Researcher: What is the target, and where does the binder sit on it?

Modeller: It is a bacterial acetyltransferase, possibly just one domain of it. The site spans short strands, neighbouring helices and a loop bearing tryptophan and methionine, with several arginines around it.

Researcher: Here is the target sequence: MKQKMTGFHLDGENHWVAELECGHRQHVRHEPPWMERPWVLTEEGRRSRLGIELDCRRCDEVGHAVAEAVREALAAAARQAYEEAGLSGLCAEGRWELALDAIRATGLTSAIHRALTRPQ

The starting design is a 63-residue minibinder: QARSSRSRKELEIEIELLENEMQHKWDDIKAEMKESGASPEELQAQKAKLMAAYQAKIEALQQ

Structure prediction before any mutation:
Amino acid sequence: MKQKMTGFHLDGENHWVAELECGHRQHVRHEPPWMERPWVLTEEGRRSRLGIELDCRRCDEVGHAVAEAVREALAAAARQAYEEAGLSGLCAEGRWELALDAIRATGLTSAIHRALTRPQ
Amino acid sequence: QARSSRSRKELEIEIELLENEMQHKWDDIKAEMKESGASPEELQAQKAKLMAAYQAKIEALQQ
Repeated sequence: MKQKMTGFHLDGENHWVAELECGHRQHVRHEPPWMERPWVLTEEGRRSRLGIELDCRRCDEVGHAVAEAVREALAAAARQAYEEAGLSGLCAEGRWELALDAIRATGLTSAIHRALTRPQ
Repeated sequence: QARSSRSRKELEIEIELLENEMQHKWDDIKAEMKESGASPEELQAQKAKLMAAYQAKIEALQQ
């Protein structure tokens, strides 16, 4: 996911780290011949890169975690509605229709919040 | 000879994105190879292969 560079700092090993608008960080080391980033060595060079986008892999990981949590919440809502409709005497087609309605009606805020704040 | 009309600044941005991608790809490859018990020589060979592939991509942008 593309994120703008908003600042830079040195880590404990004296390597340059870009701060991204999402709050995540990535190394932007100058390590020739492997990685040539002479711009990172000067304040002017660093300033010239503010607002330029990098691909944030941590944002991609968080996005996948949220997508999985949403999938699980929707599946649970559908399963519960199907079971309750069956207990109320509906046929399989009627149970299926109520399961689909539950998917459409399910609020996702709780699932998204849990995925974004998972402590472990 | 075909030539891109990109500005110097646009080329610098695109090259940085390719280097960022190469760095991420190397981090993943290195982790997988170390988990599989790869030797330092195997790691260096794979790193050199990745560098060559990305150098080719950068050269293509500059044409």

How do they meet?

Modeller: The binder's first helix runs across the site, from target S48 to R57, and its second helix rests against target W34. All structures and outcomes here are computed, and none has been confirmed by experiment. Each variant is compared with the current lead, initially the starting design.

Researcher: What does Q23D do, in the binder's first helix?

Modeller: The calculation is indifferent, so the lead stays. Glutamine hydrogen-bonds to target R37 and the H27 backbone and rests on M35. Aspartate forms salt bridges with target R29 and R37, but the binder shifts, losing contacts made by its K9, I13 and E16. Gains and losses may cancel.

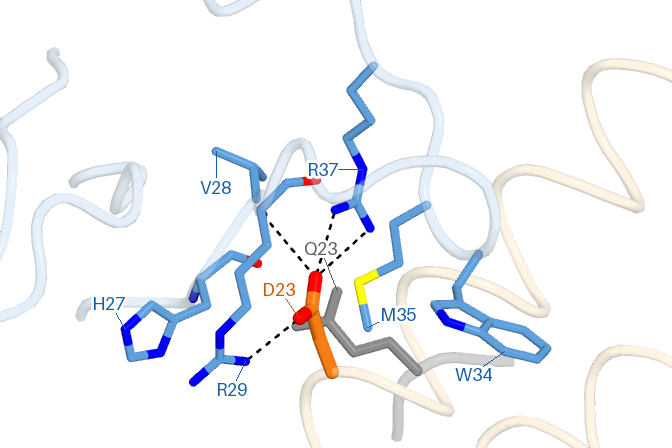
Q23D is shown near target H27, R29, M35 and R37, with the old side chain gray, the new one orange and target residues blue. Dashes in these pictures mark polar contacts in a single prediction; the discussion ignores those that don't recur across predictions.

Researcher: And E19S?

Modeller: It is strongly disfavored. The glutamate lies against target M35, and with serine the model finds no reliable placement for the binder. Serine is probably too short to cover that methionine.

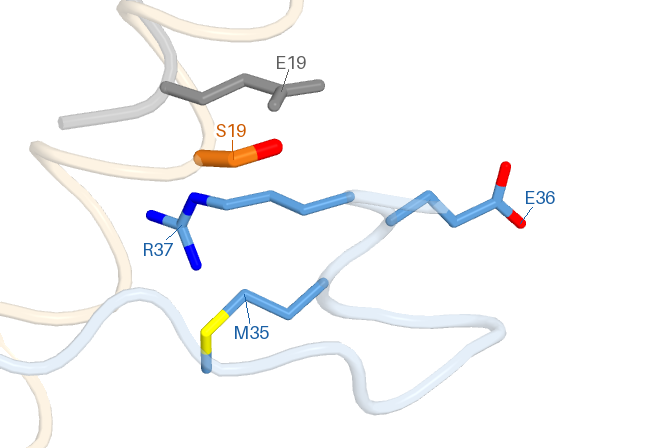
E19S is shown beside target M35, E36 and R37.

Researcher: What about K9E, near the start of that helix?

Modeller: The calculation disfavors it. Lysine donates a hydrogen bond to the backbone of target S48, whereas glutamate makes no lasting contact. A carboxylate cannot act as that donor, which may explain the loss.

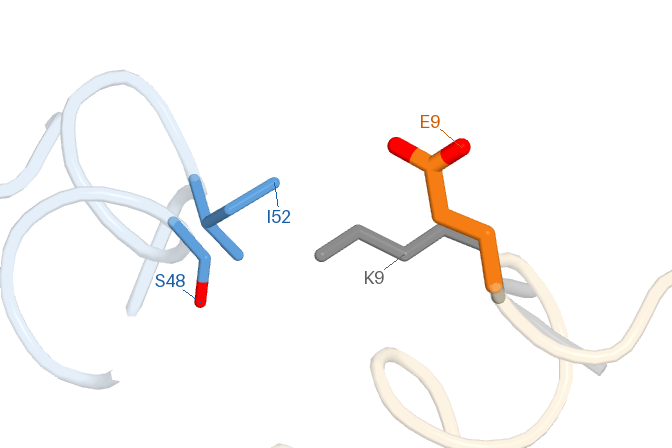
K9E is shown with target S48 and I52.

Researcher: How does E12Q+L17I+E19I fare?

Modeller: It is heavily disfavored, with no dependable docking. Binder E12 only grazes target R49, L17 brushes K2 and the stretch from E53 to D55, and E19 covers M35. Two beta-branched isoleucines could strain the helix, but no single swap can be blamed.

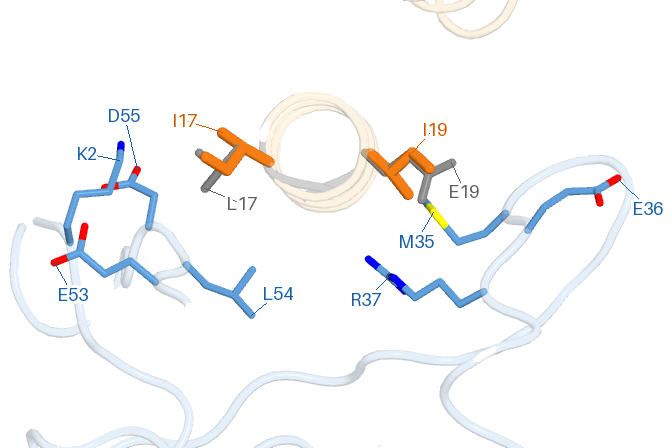
E19I and L17I are laid onto the earlier design's pose, near target M35, R37, L54 and D55.

Researcher: What happens with L50Y, in the second helix?

Modeller: This one is disfavored. Leucine sits at the edge of target W34, and with tyrosine the binder's position becomes uncertain. The ring may be awkward to accommodate, though so faint a contact explains little.

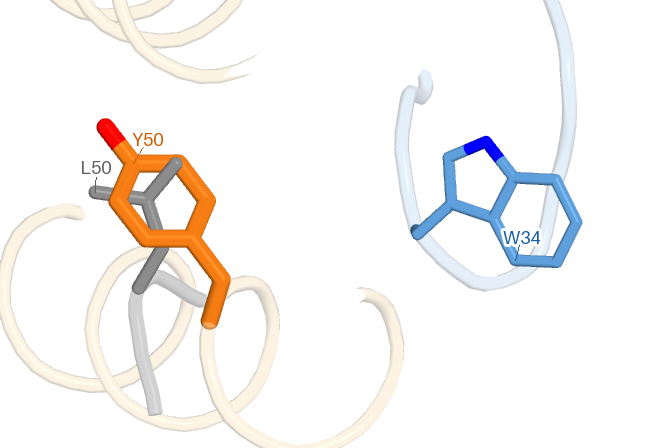
L50Y is shown beside target W34.

Researcher: And K9R+L17M+Q23H?

Modeller: The calculation goes strongly against it and yields no trustworthy complex. The swaps affect the bond to target S48, the light contact near L54, and the hydrogen bonds to H27 and R37. This variant alone cannot separate their effects.

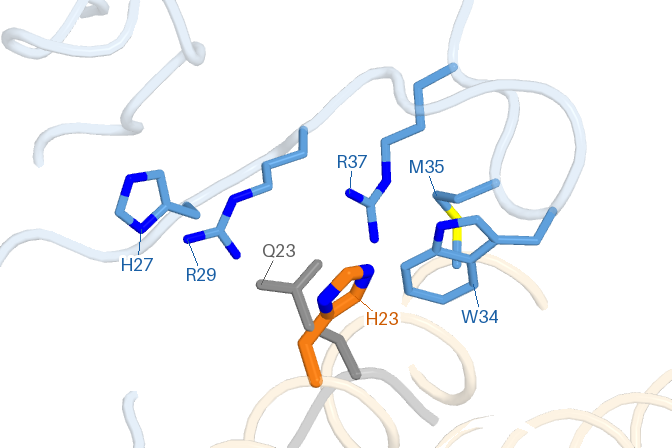
Q23H is shown among target H27, R29, W34, M35 and R37.

Researcher: What of K9L+E16R+L17K?

Modeller: It is sharply disfavored, and no clear arrangement emerges. Binder E16 forms salt bridges with target R37 and R49 and hydrogen-bonds to W39, so arginine there plausibly brings repulsion. However, leucine at 9 also removes a donor and lysine at 17 adds positive charge, so the cause may be shared.

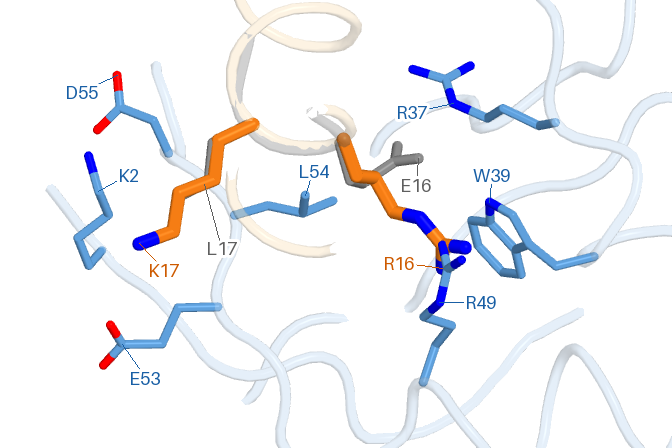
E16R and L17K are laid onto the earlier design's pose, near target K2, R37, W39, R49 and L54.

Researcher: What does D27K do?

Modeller: It is disfavored by a wide margin. The aspartate makes only marginal contact with target R57, yet lysine leaves the binder without a settled position. That contact hardly explains it, but positive charge may be unwelcome near so many arginines.

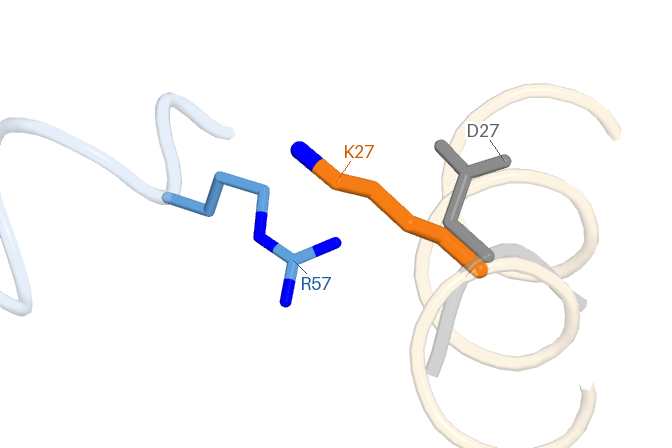
D27K is laid onto the earlier design's pose, with target R57.

Researcher: And its neighbour, D28Q?

Modeller: The calculation strongly disfavors it. Aspartate forms a salt bridge with target R57, and the glutamine variant cannot be placed with confidence. A neutral amide apparently cannot stand in for the charge.

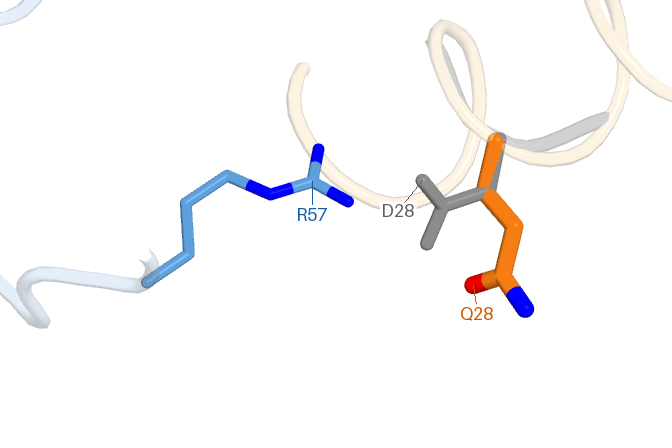
D28Q is laid onto the earlier design's pose, with target R57.

Researcher: How does Q23H do alone?

Modeller: It is heavily disfavored, with no reliable docking. Glutamine links target R37 to the H27 backbone, and a rigid, mostly neutral ring may fit that space poorly. This swap could by itself account for the earlier triple variant that contains it.

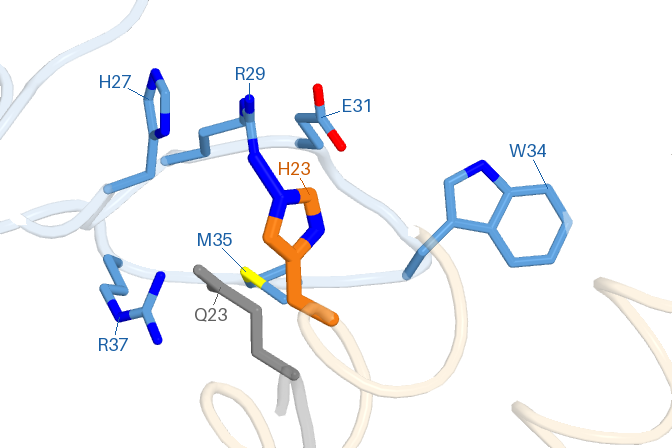
Q23H is shown with target H27, R29, E31, M35 and R37.

Researcher: And L17F?

Modeller: The result is strongly unfavorable. Leucine just brushes target K2, E53, L54 and D55, and phenylalanine leaves the complex ill-defined. Crowding is possible, though these light contacts do not establish it.

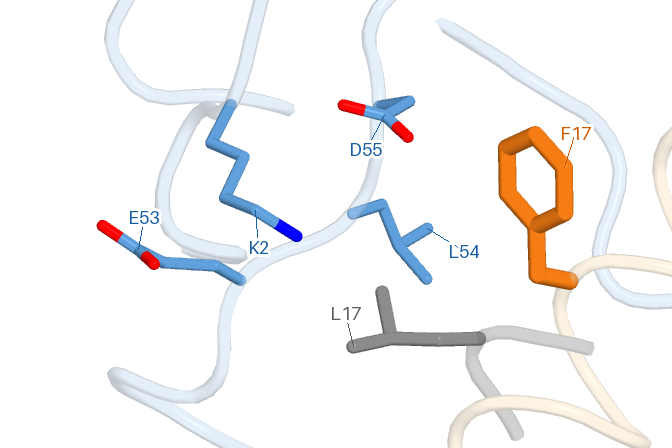
L17F is shown near target K2, E53, L54 and D55.

Researcher: What about E19L?

Modeller: The calculation favors it, and it becomes the current lead. Glutamate rests on target M35 alone, while leucine lies against both M35 and R37. With the serine result, this suggests the position wants nonpolar bulk. The earlier isoleucine came with other swaps, so it is no clean comparison.

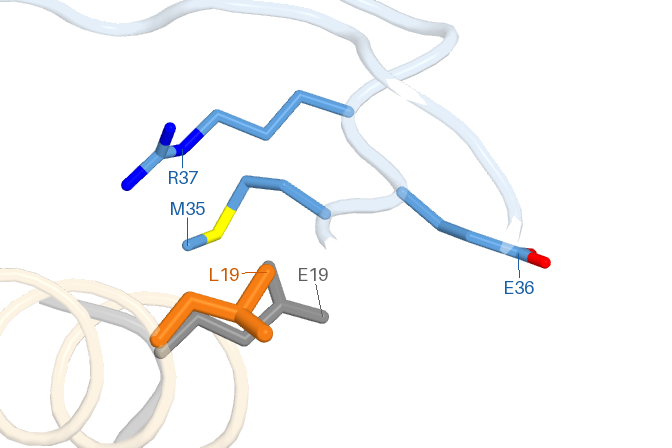
E19L is shown beside target M35, E36 and R37.

Researcher: On that lead, how does E16Q+M22Q+L50F fare?

Modeller: It is far less favored, and has no convincing placement. Binder E16 loses the charge that pairs with target R37 and R49, M22 turns polar where it covers W34 and M35, and position 50 gains a ring near W34. Any of these could contribute.

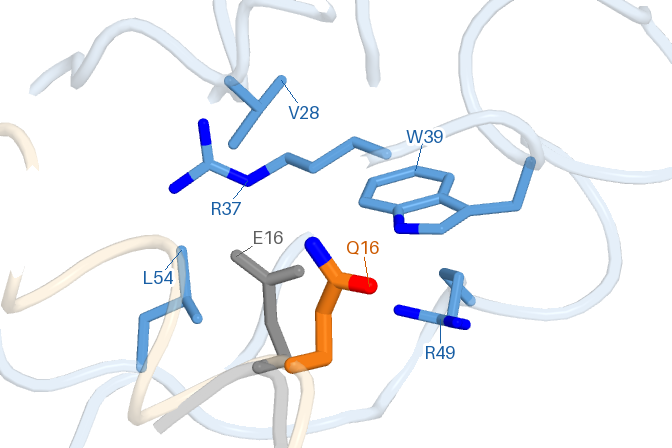
E16Q is laid onto the earlier design's pose, among target R37, W39, R49 and L54.

Researcher: And E12Y?

Modeller: It is disfavored. Both side chains merely skim target R49, but with tyrosine, binder E16 loses its salt bridge to that arginine. The cost may therefore be indirect.

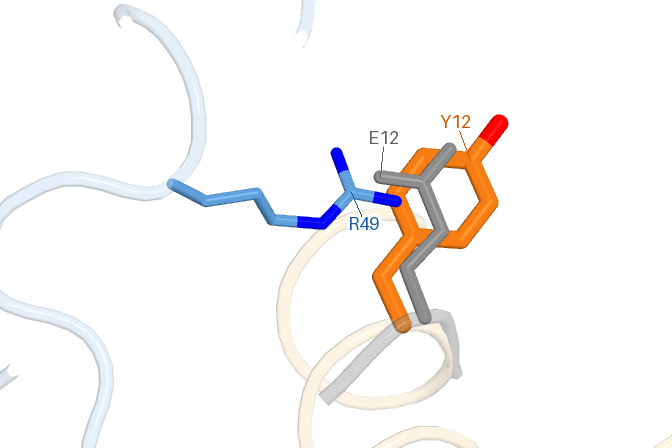
E12Y is shown beside target R49.

Researcher: What does Q23D do with L19 in place?

Modeller: Now the calculation favors it, making E19L+Q23D the current lead. Glutamine's hydrogen bonds to target H27 and R37 give way to salt bridges with R29 and R37, a bond to the R29 backbone, and packing against H27 and M35. The binder shifts: its L19 backbone and N20 bond to target R37, and its D27 to H27, while its I13 and E16 lose packing. The same swap was neutral before, so its value depends on context, perhaps because leucine supports the shifted position.

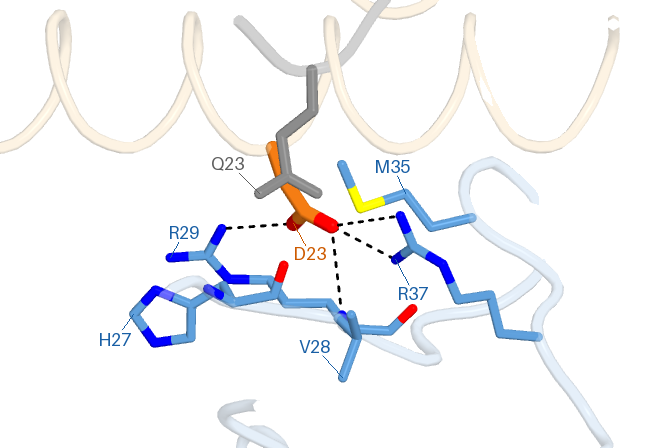
Q23D is shown among target H27, V28, R29, M35 and R37.

Researcher: What about N20I+H24N+A48M?

Modeller: This variant is favored and takes over as the current lead. Position 20 trades a hydrogen bond with target R37 for packing on Q26. Position 24 goes from leaning on Q26 to hydrogen-bonding with it, and keeps its contacts with R57. Neither residue at 48 holds a target contact. Binder E16 also settles against target R37, and W26 against R29. A closer fit around Q26 is plausible, but the credit belongs to the set.

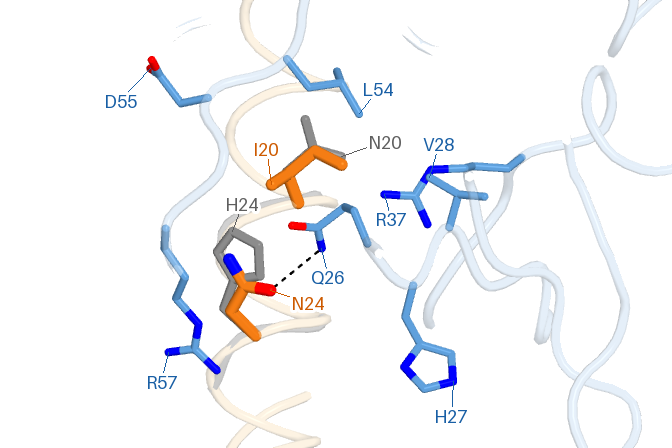
H24N and N20I are shown near target Q26, H27, R37, L54 and R57.

Researcher: And D23E?

Modeller: The calculation disfavors it. Glutamate keeps both salt bridges, but the binder backbone at 23 no longer bonds to target R29. Binder M22, W26 and D27 lose contacts with target M35, R29 and H27 respectively, despite gains near I52, R49 and L54. The extra methylene probably holds this part of the helix less snugly.

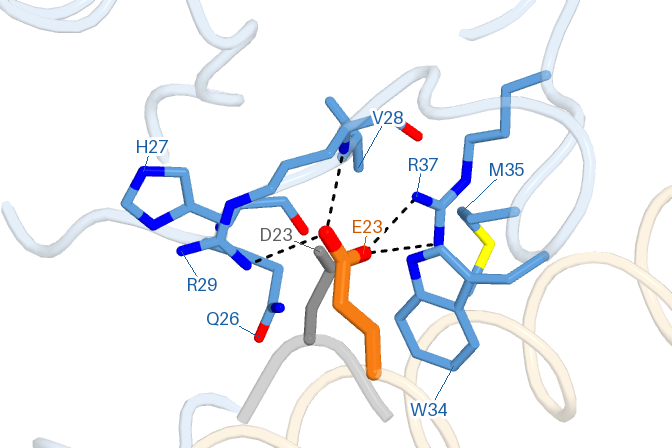
D23E is shown among target H27, R29, M35 and R37.

Researcher: What does K34H do?

Modeller: It is neither favored nor disfavored, and the lead stands. Neither side chain keeps a contact with the target, which fits a position outside the interface.

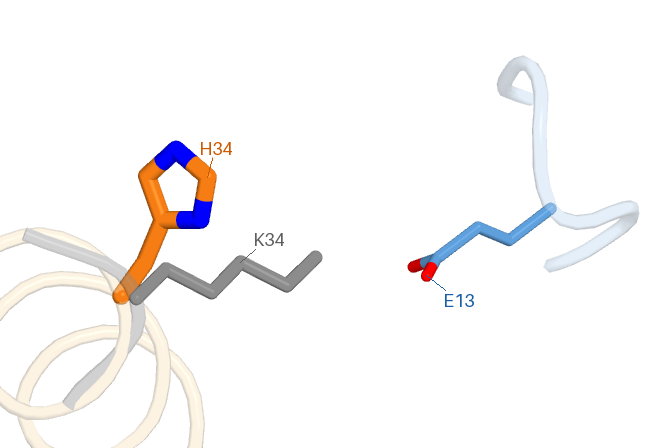
K34H is shown with target E13.

Researcher: How about I20L+M22D+L50M?

Modeller: The calculation rates it about level, so it is not carried forward. Leucine at 20 reaches target L54 as well as Q26. Aspartate at 22 hydrogen-bonds to W34 but gives up M35, and methionine at 50 gains contact with W34. The second helix adds further packing, while binder E16 and W26 lose theirs on target R37 and R29. These changes may offset one another.

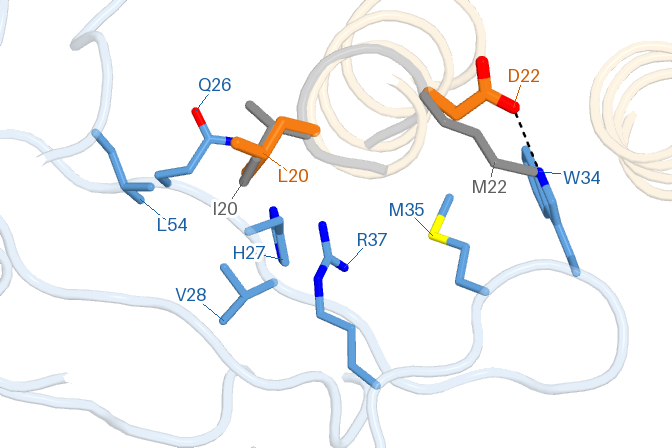
I20L and M22D are shown near target Q26, W34, M35 and L54.

Researcher: Which design comes out best overall?

Modeller: The one carrying E19L+N20I+Q23D+H24N+A48M. It is strongly favored over the start, and its interface is predicted with confidence.

Its sequence is: QARSSRSRKELEIEIELLLIEMDNKWDDIKAEMKESGASPEELQAQKMKLMAAYQAKIEALQQ

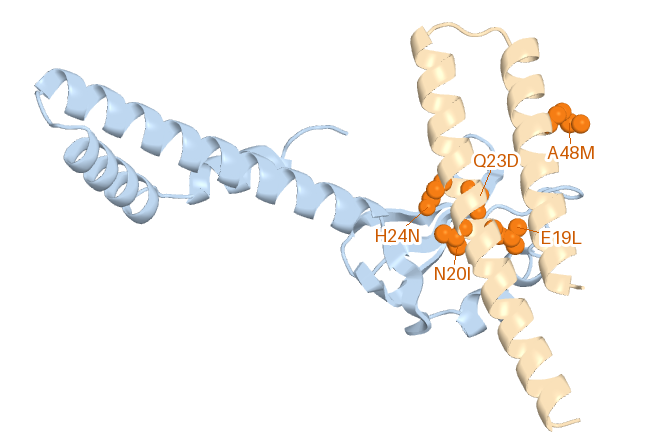
The whole final complex has the target in pale blue, the binder in pale orange and the side chains that differ from the start as orange spheres.

Researcher: So what does this target want from a binder?

Modeller: The predictions favor a helix that presents acids to the target's arginines. Binder D23 sits between target R29 and R37, where the short aspartate is preferred to glutamate. Binder E16 pairs with target R37, D27 with R29, and D28 with R57. Around these, the predictions favor leucine at 19 against target M35 and R37 and, as part of a set, isoleucine at 20 and asparagine at 24 by target Q26. Binder M22, K47 and M51 cover target W34, although position 22 accepts aspartate alongside other swaps.

The predictions go against reversing the charge at 27, neutralizing 28, shrinking 19 to serine and, in the starting design, putting an acid at 9. Variants that remove the acid at 16 also fare badly, though always with other swaps. Rings are disfavored at 12, 17, 23 and 50, so a light contact should not be read as room for a larger side chain.